The target is a Por secretion system C-terminal sorting domain-containing protein from Bacillota, possibly just one domain of it.

Target sequence: MITAFSELNKEPAVEVTVNGMKMDITATPVAGTSIKTIEVLKDGASLKKVNYKSSYSYTANSAGVYTVKVTSSNKDVTTKEVTIE

Starting nanobody, numbered sequentially rather than by an antibody scheme: QVQLQESGGGLVQAGGSLRLSCAASGTVFSIFNYGWYRQAPGKQREWVAGIYSTGKTKYADFVKGRFTISRDNAKNTVFLQMNSLKPEDTAVYYCNRRSSGRGTYNDPWGKGTQVTVSS

In silico complex, binder last:
Amino acid sequence: MITAFSELNKEPAVEVTVNGMKMDITATPVAGTSIKTIEVLKDGASLKKVNYKSSYSYTANSAGVYTVKVTSSNKDVTTKEVTIE
Amino acid sequence: QVQLQESGGGLVQAGGSLRLSCAASGTVFSIFNYGWYRQAPGKQREWVAGIYSTGKTKYADFVKGRFTISRDNAKNTVFLQMNSLKPEDTAVYYCNRRSSGRGTYNDPWGKGTQVTVSS
């Protein structure tokens, strides 16, 4: 069994809903932690980084693959790739 | 396409040490998290260690301080330093870029590197 990395339940949960060029990002912290940053990147370049928010909406200006990186107060990190058509 | 290449395995006596390397390409290495996994004959693949882009590390309980995961962003490489090896550490070792969120783990596995620990 190639299991999900057991630490996934210890990292912030991240949901991204895409509508056109808009990403609605929701980060759910693990109990006892908080969301430190939500960052949107493309090709390694940081496009936006917000502090101390558990949700954020980002509107892309081009199609492509973006990365949403969410850093917890305990330095755990969740990354999720998001495709914009 | 993410490509991962493991190396550094071999045959070693119990109590010995090995250093595994995982070279990554086709991705922006520094922004992602990575992990080491292993699979022994007749067993399921199991997580060994992980390292976040923040540098924070986590280890499976069986490691008990014997292994150290590290990363070198300049070399696009993840390492696993394995000390005090035991015969039960015999396995093929794999690295992978960690993907989080909902659903299944989607990144392709590398070919792995064999570690064989003799008594």

All structures and effects on binding described here are computer predictions, not laboratory measurements.

What happens when the nanobody takes Phe32→Leu in CDR1, with Gly50→Trp and Thr54→Met in CDR2? It scores far below the starting design, which remains the current lead. Originally, Phe32 rests against target Thr67 and Thr79, Gly50 grazes target Phe5, and Thr54 hydrogen-bonds to the backbone of target Lys75. The variant cannot be placed reliably, so its contacts are unknown.

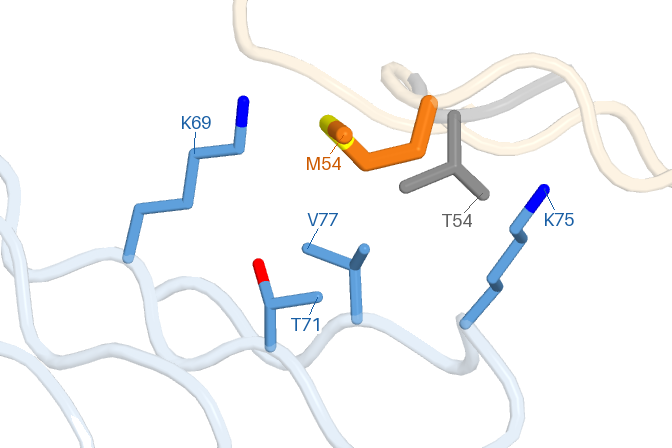
Thr54→Met near target Lys75 and Val77, with the old side chain gray, the new one orange and target residues blue. Dashes in these pictures mark polar contacts in a single prediction; the description keeps to bonds found in a majority of the models.

How do Val28→Ile and Ile31→Phe in CDR1 fare alongside Thr54→Ile? The modelled interface deteriorates sharply. Ile28 keeps target Asp43 but loses Gly44, while Phe31 extends its reach from target Thr67 to Leu41, Gly44 and Thr79. Ile54 still lies against target Lys75 and Val77, but has no hydroxyl for the backbone hydrogen bond, a possible cost.

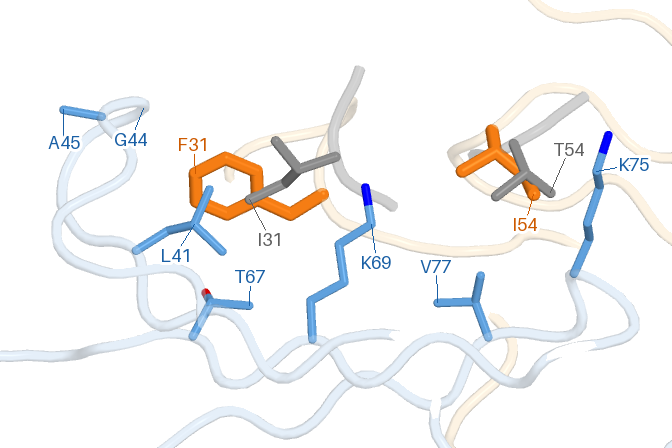
Ile31→Phe and Thr54→Ile with target Leu41, Thr67, Lys75 and Val77.

What does Phe32→Tyr do alone? It is predicted to strengthen binding, and the variant becomes the current lead. The ring stays against target Thr67 and Thr79, and the added hydroxyl hydrogen-bonds to target Thr67 and Glu81. This polar strand surface seems to suit an aromatic ring with a polar tip.

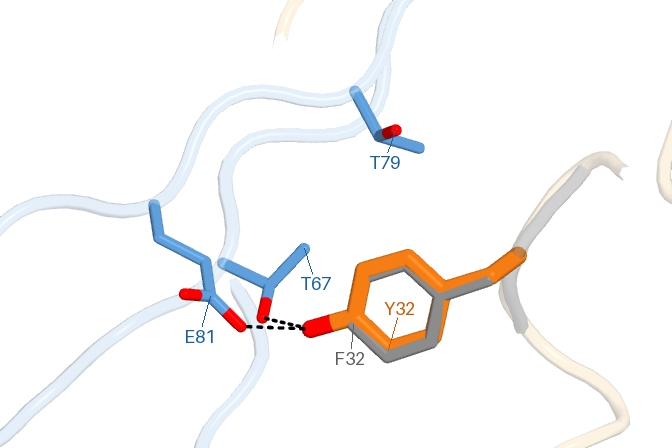
Phe32→Tyr with target Thr67, Thr79 and Glu81.

What follows from Ile31→Met and Tyr32→Leu, plus Ser100→Asn in CDR3? The design scores well below the current lead. Met31 adds contact with target Gly44, and Asn100 trades a hydrogen bond to target Glu11 for one to the Asn9 backbone. Leu32 loses all of tyrosine's steady contacts, a plausible but unisolated cause.

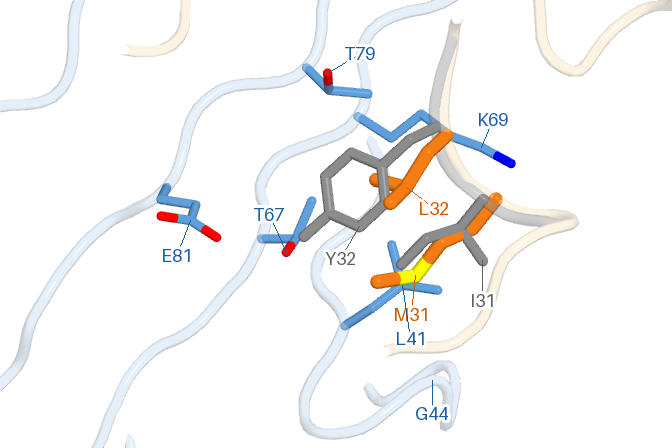
Ile31→Met and Tyr32→Leu near target Leu41, Thr67 and Thr79.

Where do Thr57→Glu in CDR2 and Arg98→Gly and Ser99→Thr in CDR3 take the design? The modelled interface deteriorates. Binder position 57 has no stable contact either way, Arg98 only brushes target Ile2 before its removal, and Thr99 preserves serine's hydrogen bond to target Glu11. These contacts explain little, though the added negative charge and lost positive charge may sit badly near the target's acidic residues.

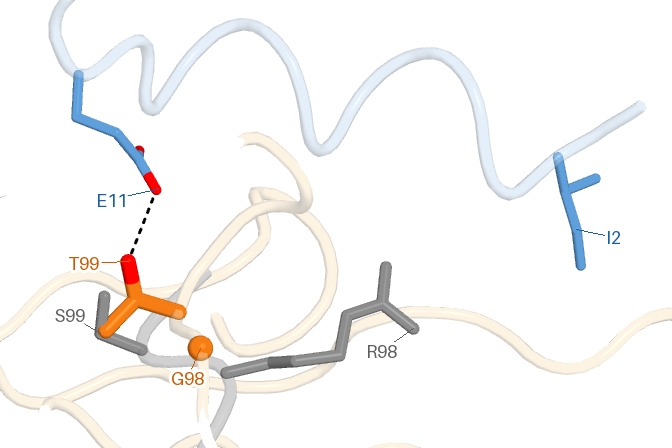
Ser99→Thr and Arg98→Gly with target Ile2 and Glu11.

What is the effect of Tyr32→Gly, Tyr59→Leu in CDR2, and Arg98→Lys? Together they are predicted to weaken binding greatly. Lys98 forms a salt bridge with target Glu11, and binder position 59 stays out of steady contact. Gly32, however, gives up the ring and its hydrogen bonds, and the nanobody shifts on the target.

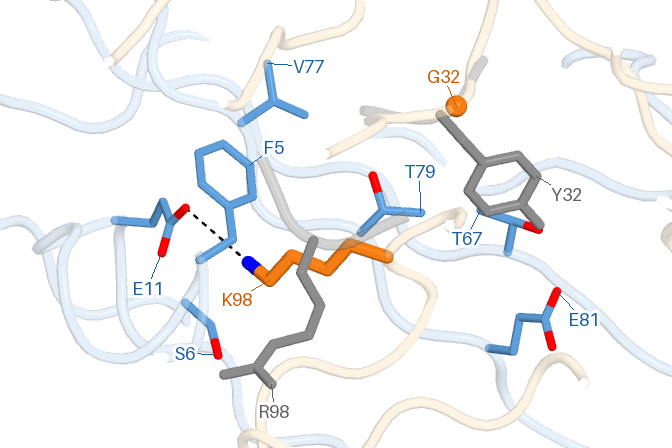
Tyr32→Gly and Arg98→Lys near target Glu11, Thr67 and Glu81.

And if Tyr32→Gly comes with Lys56→Asn in CDR2 and Gly101→Asp in CDR3? This variant scores below the current lead. Binder position 32 again loses its contacts and the pose moves, with Asp101 only skimming target Lys80. Asn56 retains contact with target Asn74 and Lys75, but the salt bridge to target Asp76 becomes a hydrogen bond. Either loss could contribute.

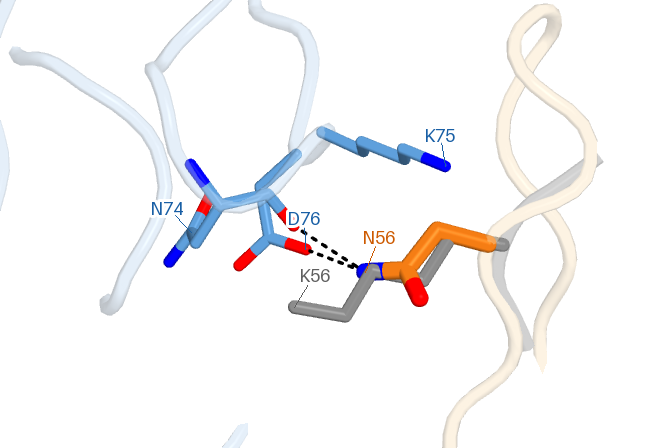
Lys56→Asn with target Asn74, Lys75 and Asp76.

What does Thr54→Ile do by itself? The modelled interface deteriorates severely. Isoleucine touches target Lys75 and Val77 as threonine does, but the hydrogen bond to the Lys75 backbone disappears. A small hydroxyl-bearing side chain therefore seems important here, which also fits both earlier trials that replace Thr54.

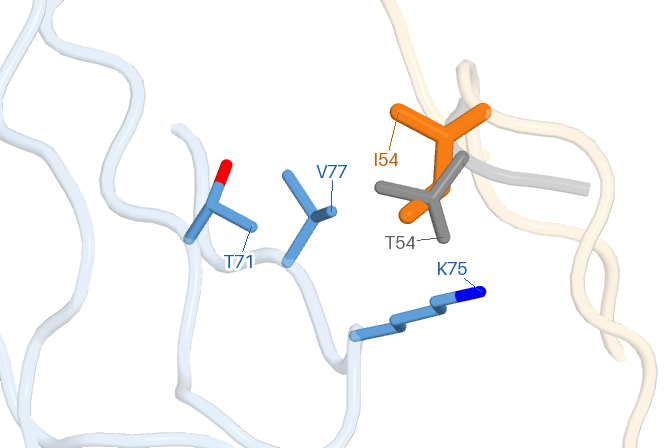
Thr54→Ile with target Thr71, Lys75 and Val77.

How does the design respond to Tyr105→Ser in CDR3? It scores about level with the current lead, which is retained. Tyr105 hydrogen-bonds to target Thr79 and lies against Glu81, whereas serine holds neither. The pose shifts and binder Ser99 and Ser100 release target Glu11, but binder Arg98 gains a salt bridge to it, perhaps compensating.

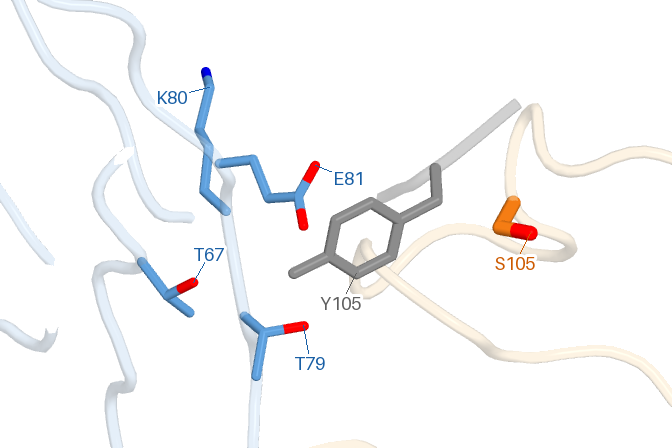
Tyr105→Ser near target Thr79 and Glu81.

What comes of Asn33→Asp in CDR1, Tyr52→Phe in CDR2 and Arg102→Pro in CDR3? Binding is predicted to weaken substantially. In a shifted pose, Asp33 hydrogen-bonds to target Thr79 instead of the Val77 backbone. Phe52 keeps the packing but loses the hydrogen bond to target Glu11, and Pro102 gives up only faint contacts. Asparagine's amide can donate to a backbone carbonyl where aspartate normally cannot, but the trial does not separate these changes.

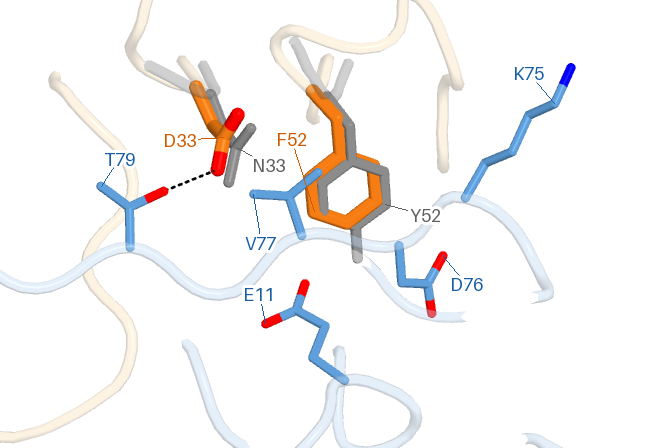
Tyr52→Phe and Asn33→Asp with target Glu11, Val77 and Thr79.

How does the combination of Ile31→Tyr, Tyr32→Phe and Tyr105→Thr compare? It scores below the current lead. Tyr31 leaves target Thr67 and hydrogen-bonds to the backbone of target Gly44 and Ala45, while Thr105 makes no lasting contact. Phe32 keeps its packing without the hydrogen bonds, undoing the earlier gain and probably explaining some of the drop.

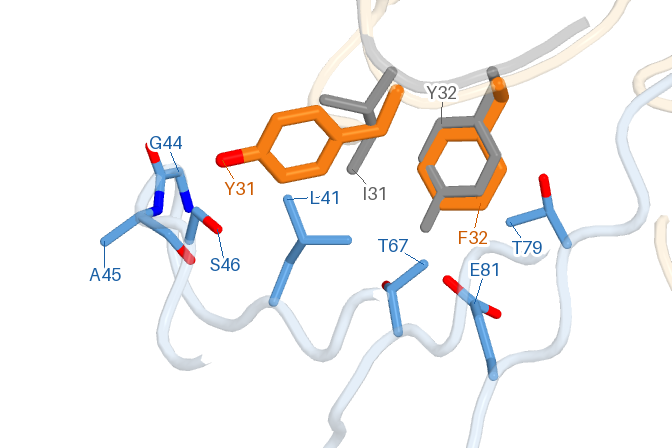
Ile31→Tyr and Tyr32→Phe near target Gly44, Ala45, Thr67 and Glu81.

Does Arg102→His make a difference? Predicted binding is essentially unchanged, and the current lead stays. Arginine only grazes target Asn9, Lys10 and Glu11, and histidine only Glu11, so this position appears peripheral.

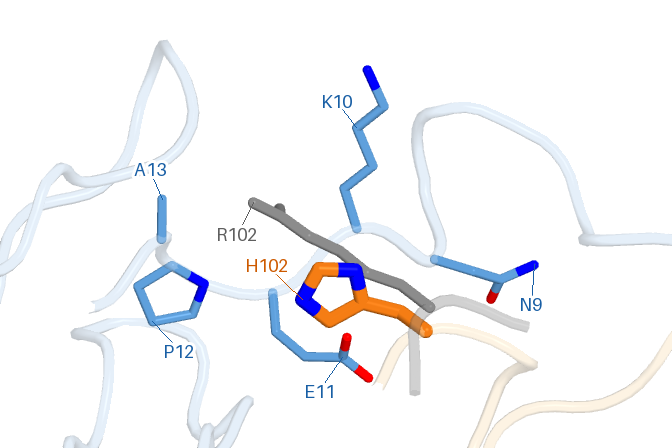
Arg102→His beside target Asn9, Lys10 and Glu11.

What about Ser100→Gln? The modelled interface neither improves nor deteriorates appreciably, and the change is not kept. Serine contacts target Asn9 and Glu11, while the longer glutamine reaches target Thr78 and hydrogen-bonds to the Val14 backbone. Binder Arg98 picks up Glu11, so the exchange may be roughly even.

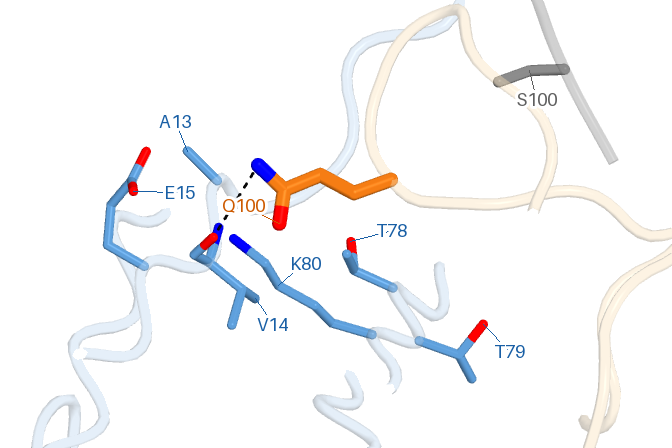
Ser100→Gln near target Val14 and Thr78, with the old binder laid onto the new pose.

What happens with Tyr32→Trp, Tyr52→Glu and Ser100→Gly together? The modelled interface improves, and all three pass into the new current lead. Trp32 rests on target Thr79 and Glu81 without tyrosine's hydrogen bonds. Glu52 exchanges a hydrogen bond to target Glu11 for one to the Val77 backbone, despite sitting near the like charges of target Glu11 and Asp76.

Gly100 makes only light contact, but the pose shifts, letting the backbones of binder Ile31 and Ser99 hydrogen-bond to target Thr79. Binder Lys58 gains a salt bridge to target Glu11, possibly offsetting the repulsion. No single change can be given the credit.

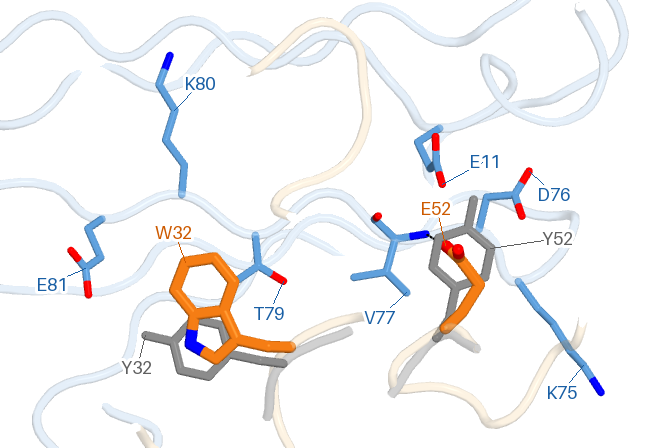
Tyr52→Glu and Tyr32→Trp with target Glu11, Asp76, Val77, Thr79 and Glu81.

How does Ser53→Lys in CDR2 fare? It scores far below the current lead. Serine sits lightly against target Lys69 and Val77, and the variant yields no trustworthy pose. A long, positive side chain may crowd this spot or repel Lys69.

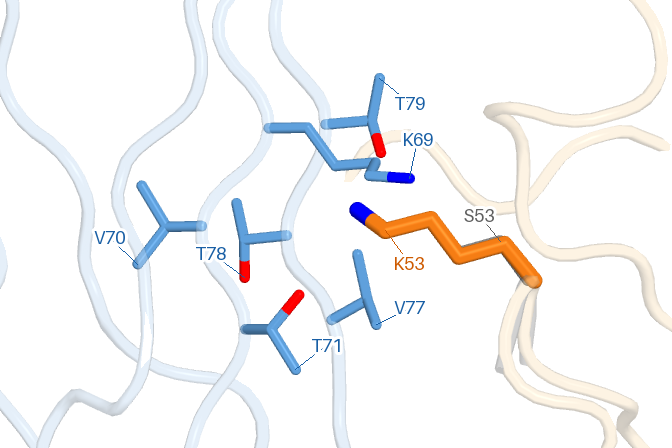
Ser53→Lys near target Lys69 and Val77, with the variant laid onto the earlier design's pose.

What does Arg98→Asn do? It is predicted to weaken binding, so arginine stays. In the current lead, Arg98 forms a salt bridge with target Glu11, which the shorter, neutral asparagine cannot replace. The backbone of binder Gly101 also loses its hydrogen bonds to target Glu11 and Thr78, suggesting that arginine helps position the loop.

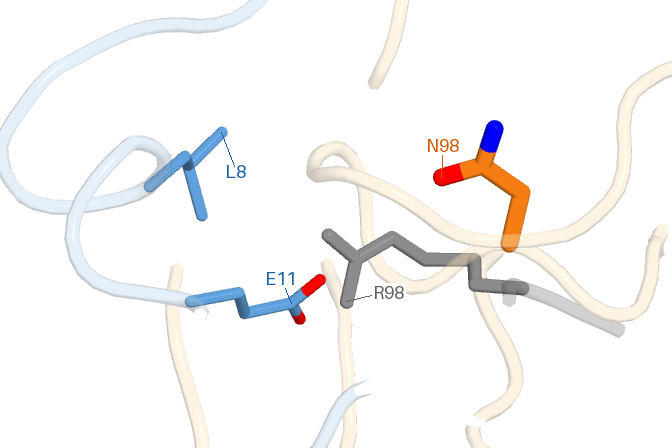
Arg98→Asn with target Leu8 and Glu11.

The best design overall carries Phe32→Trp, Tyr52→Glu and Ser100→Gly. It scores far above the starting nanobody, and its interface is predicted with confidence.

Final sequence: QVQLQESGGGLVQAGGSLRLSCAASGTVFSIWNYGWYRQAPGKQREWVAGIESTGKTKYADFVKGRFTISRDNAKNTVFLQMNSLKPEDTAVYYCNRRSGGRGTYNDPWGKGTQVTVSS

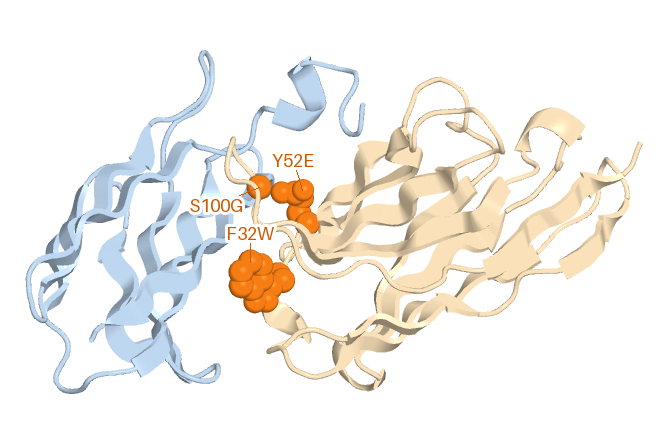
The whole final complex, with the target pale blue, the binder pale orange and side chains that differ from the start as orange spheres.

The predictions favor a binder that follows the target's Lys75 to Glu81 strand with hydrogen bonds, notably from binder Asn33, Glu52 and Thr54 to its backbone. Position 54 appears to need threonine's hydroxyl, and position 32 does best with a large aromatic residue over target Thr79 and Glu81.

They also favor positive charges facing the target's acids: binder Lys56 and Lys58 at Asp76, Lys58 and Arg98 at Glu11, and Arg97 at Glu81. Of these, only Arg98 is tested alone. Binder positions 100, 102 and 105 tolerate the single substitutions tried.

The changes to avoid are a hydrophobic replacement for binder Thr54, lysine at 53 and removal of the charge at 98. Leucine or glycine at 32 also looks unfavorable, though both are tested only in combinations.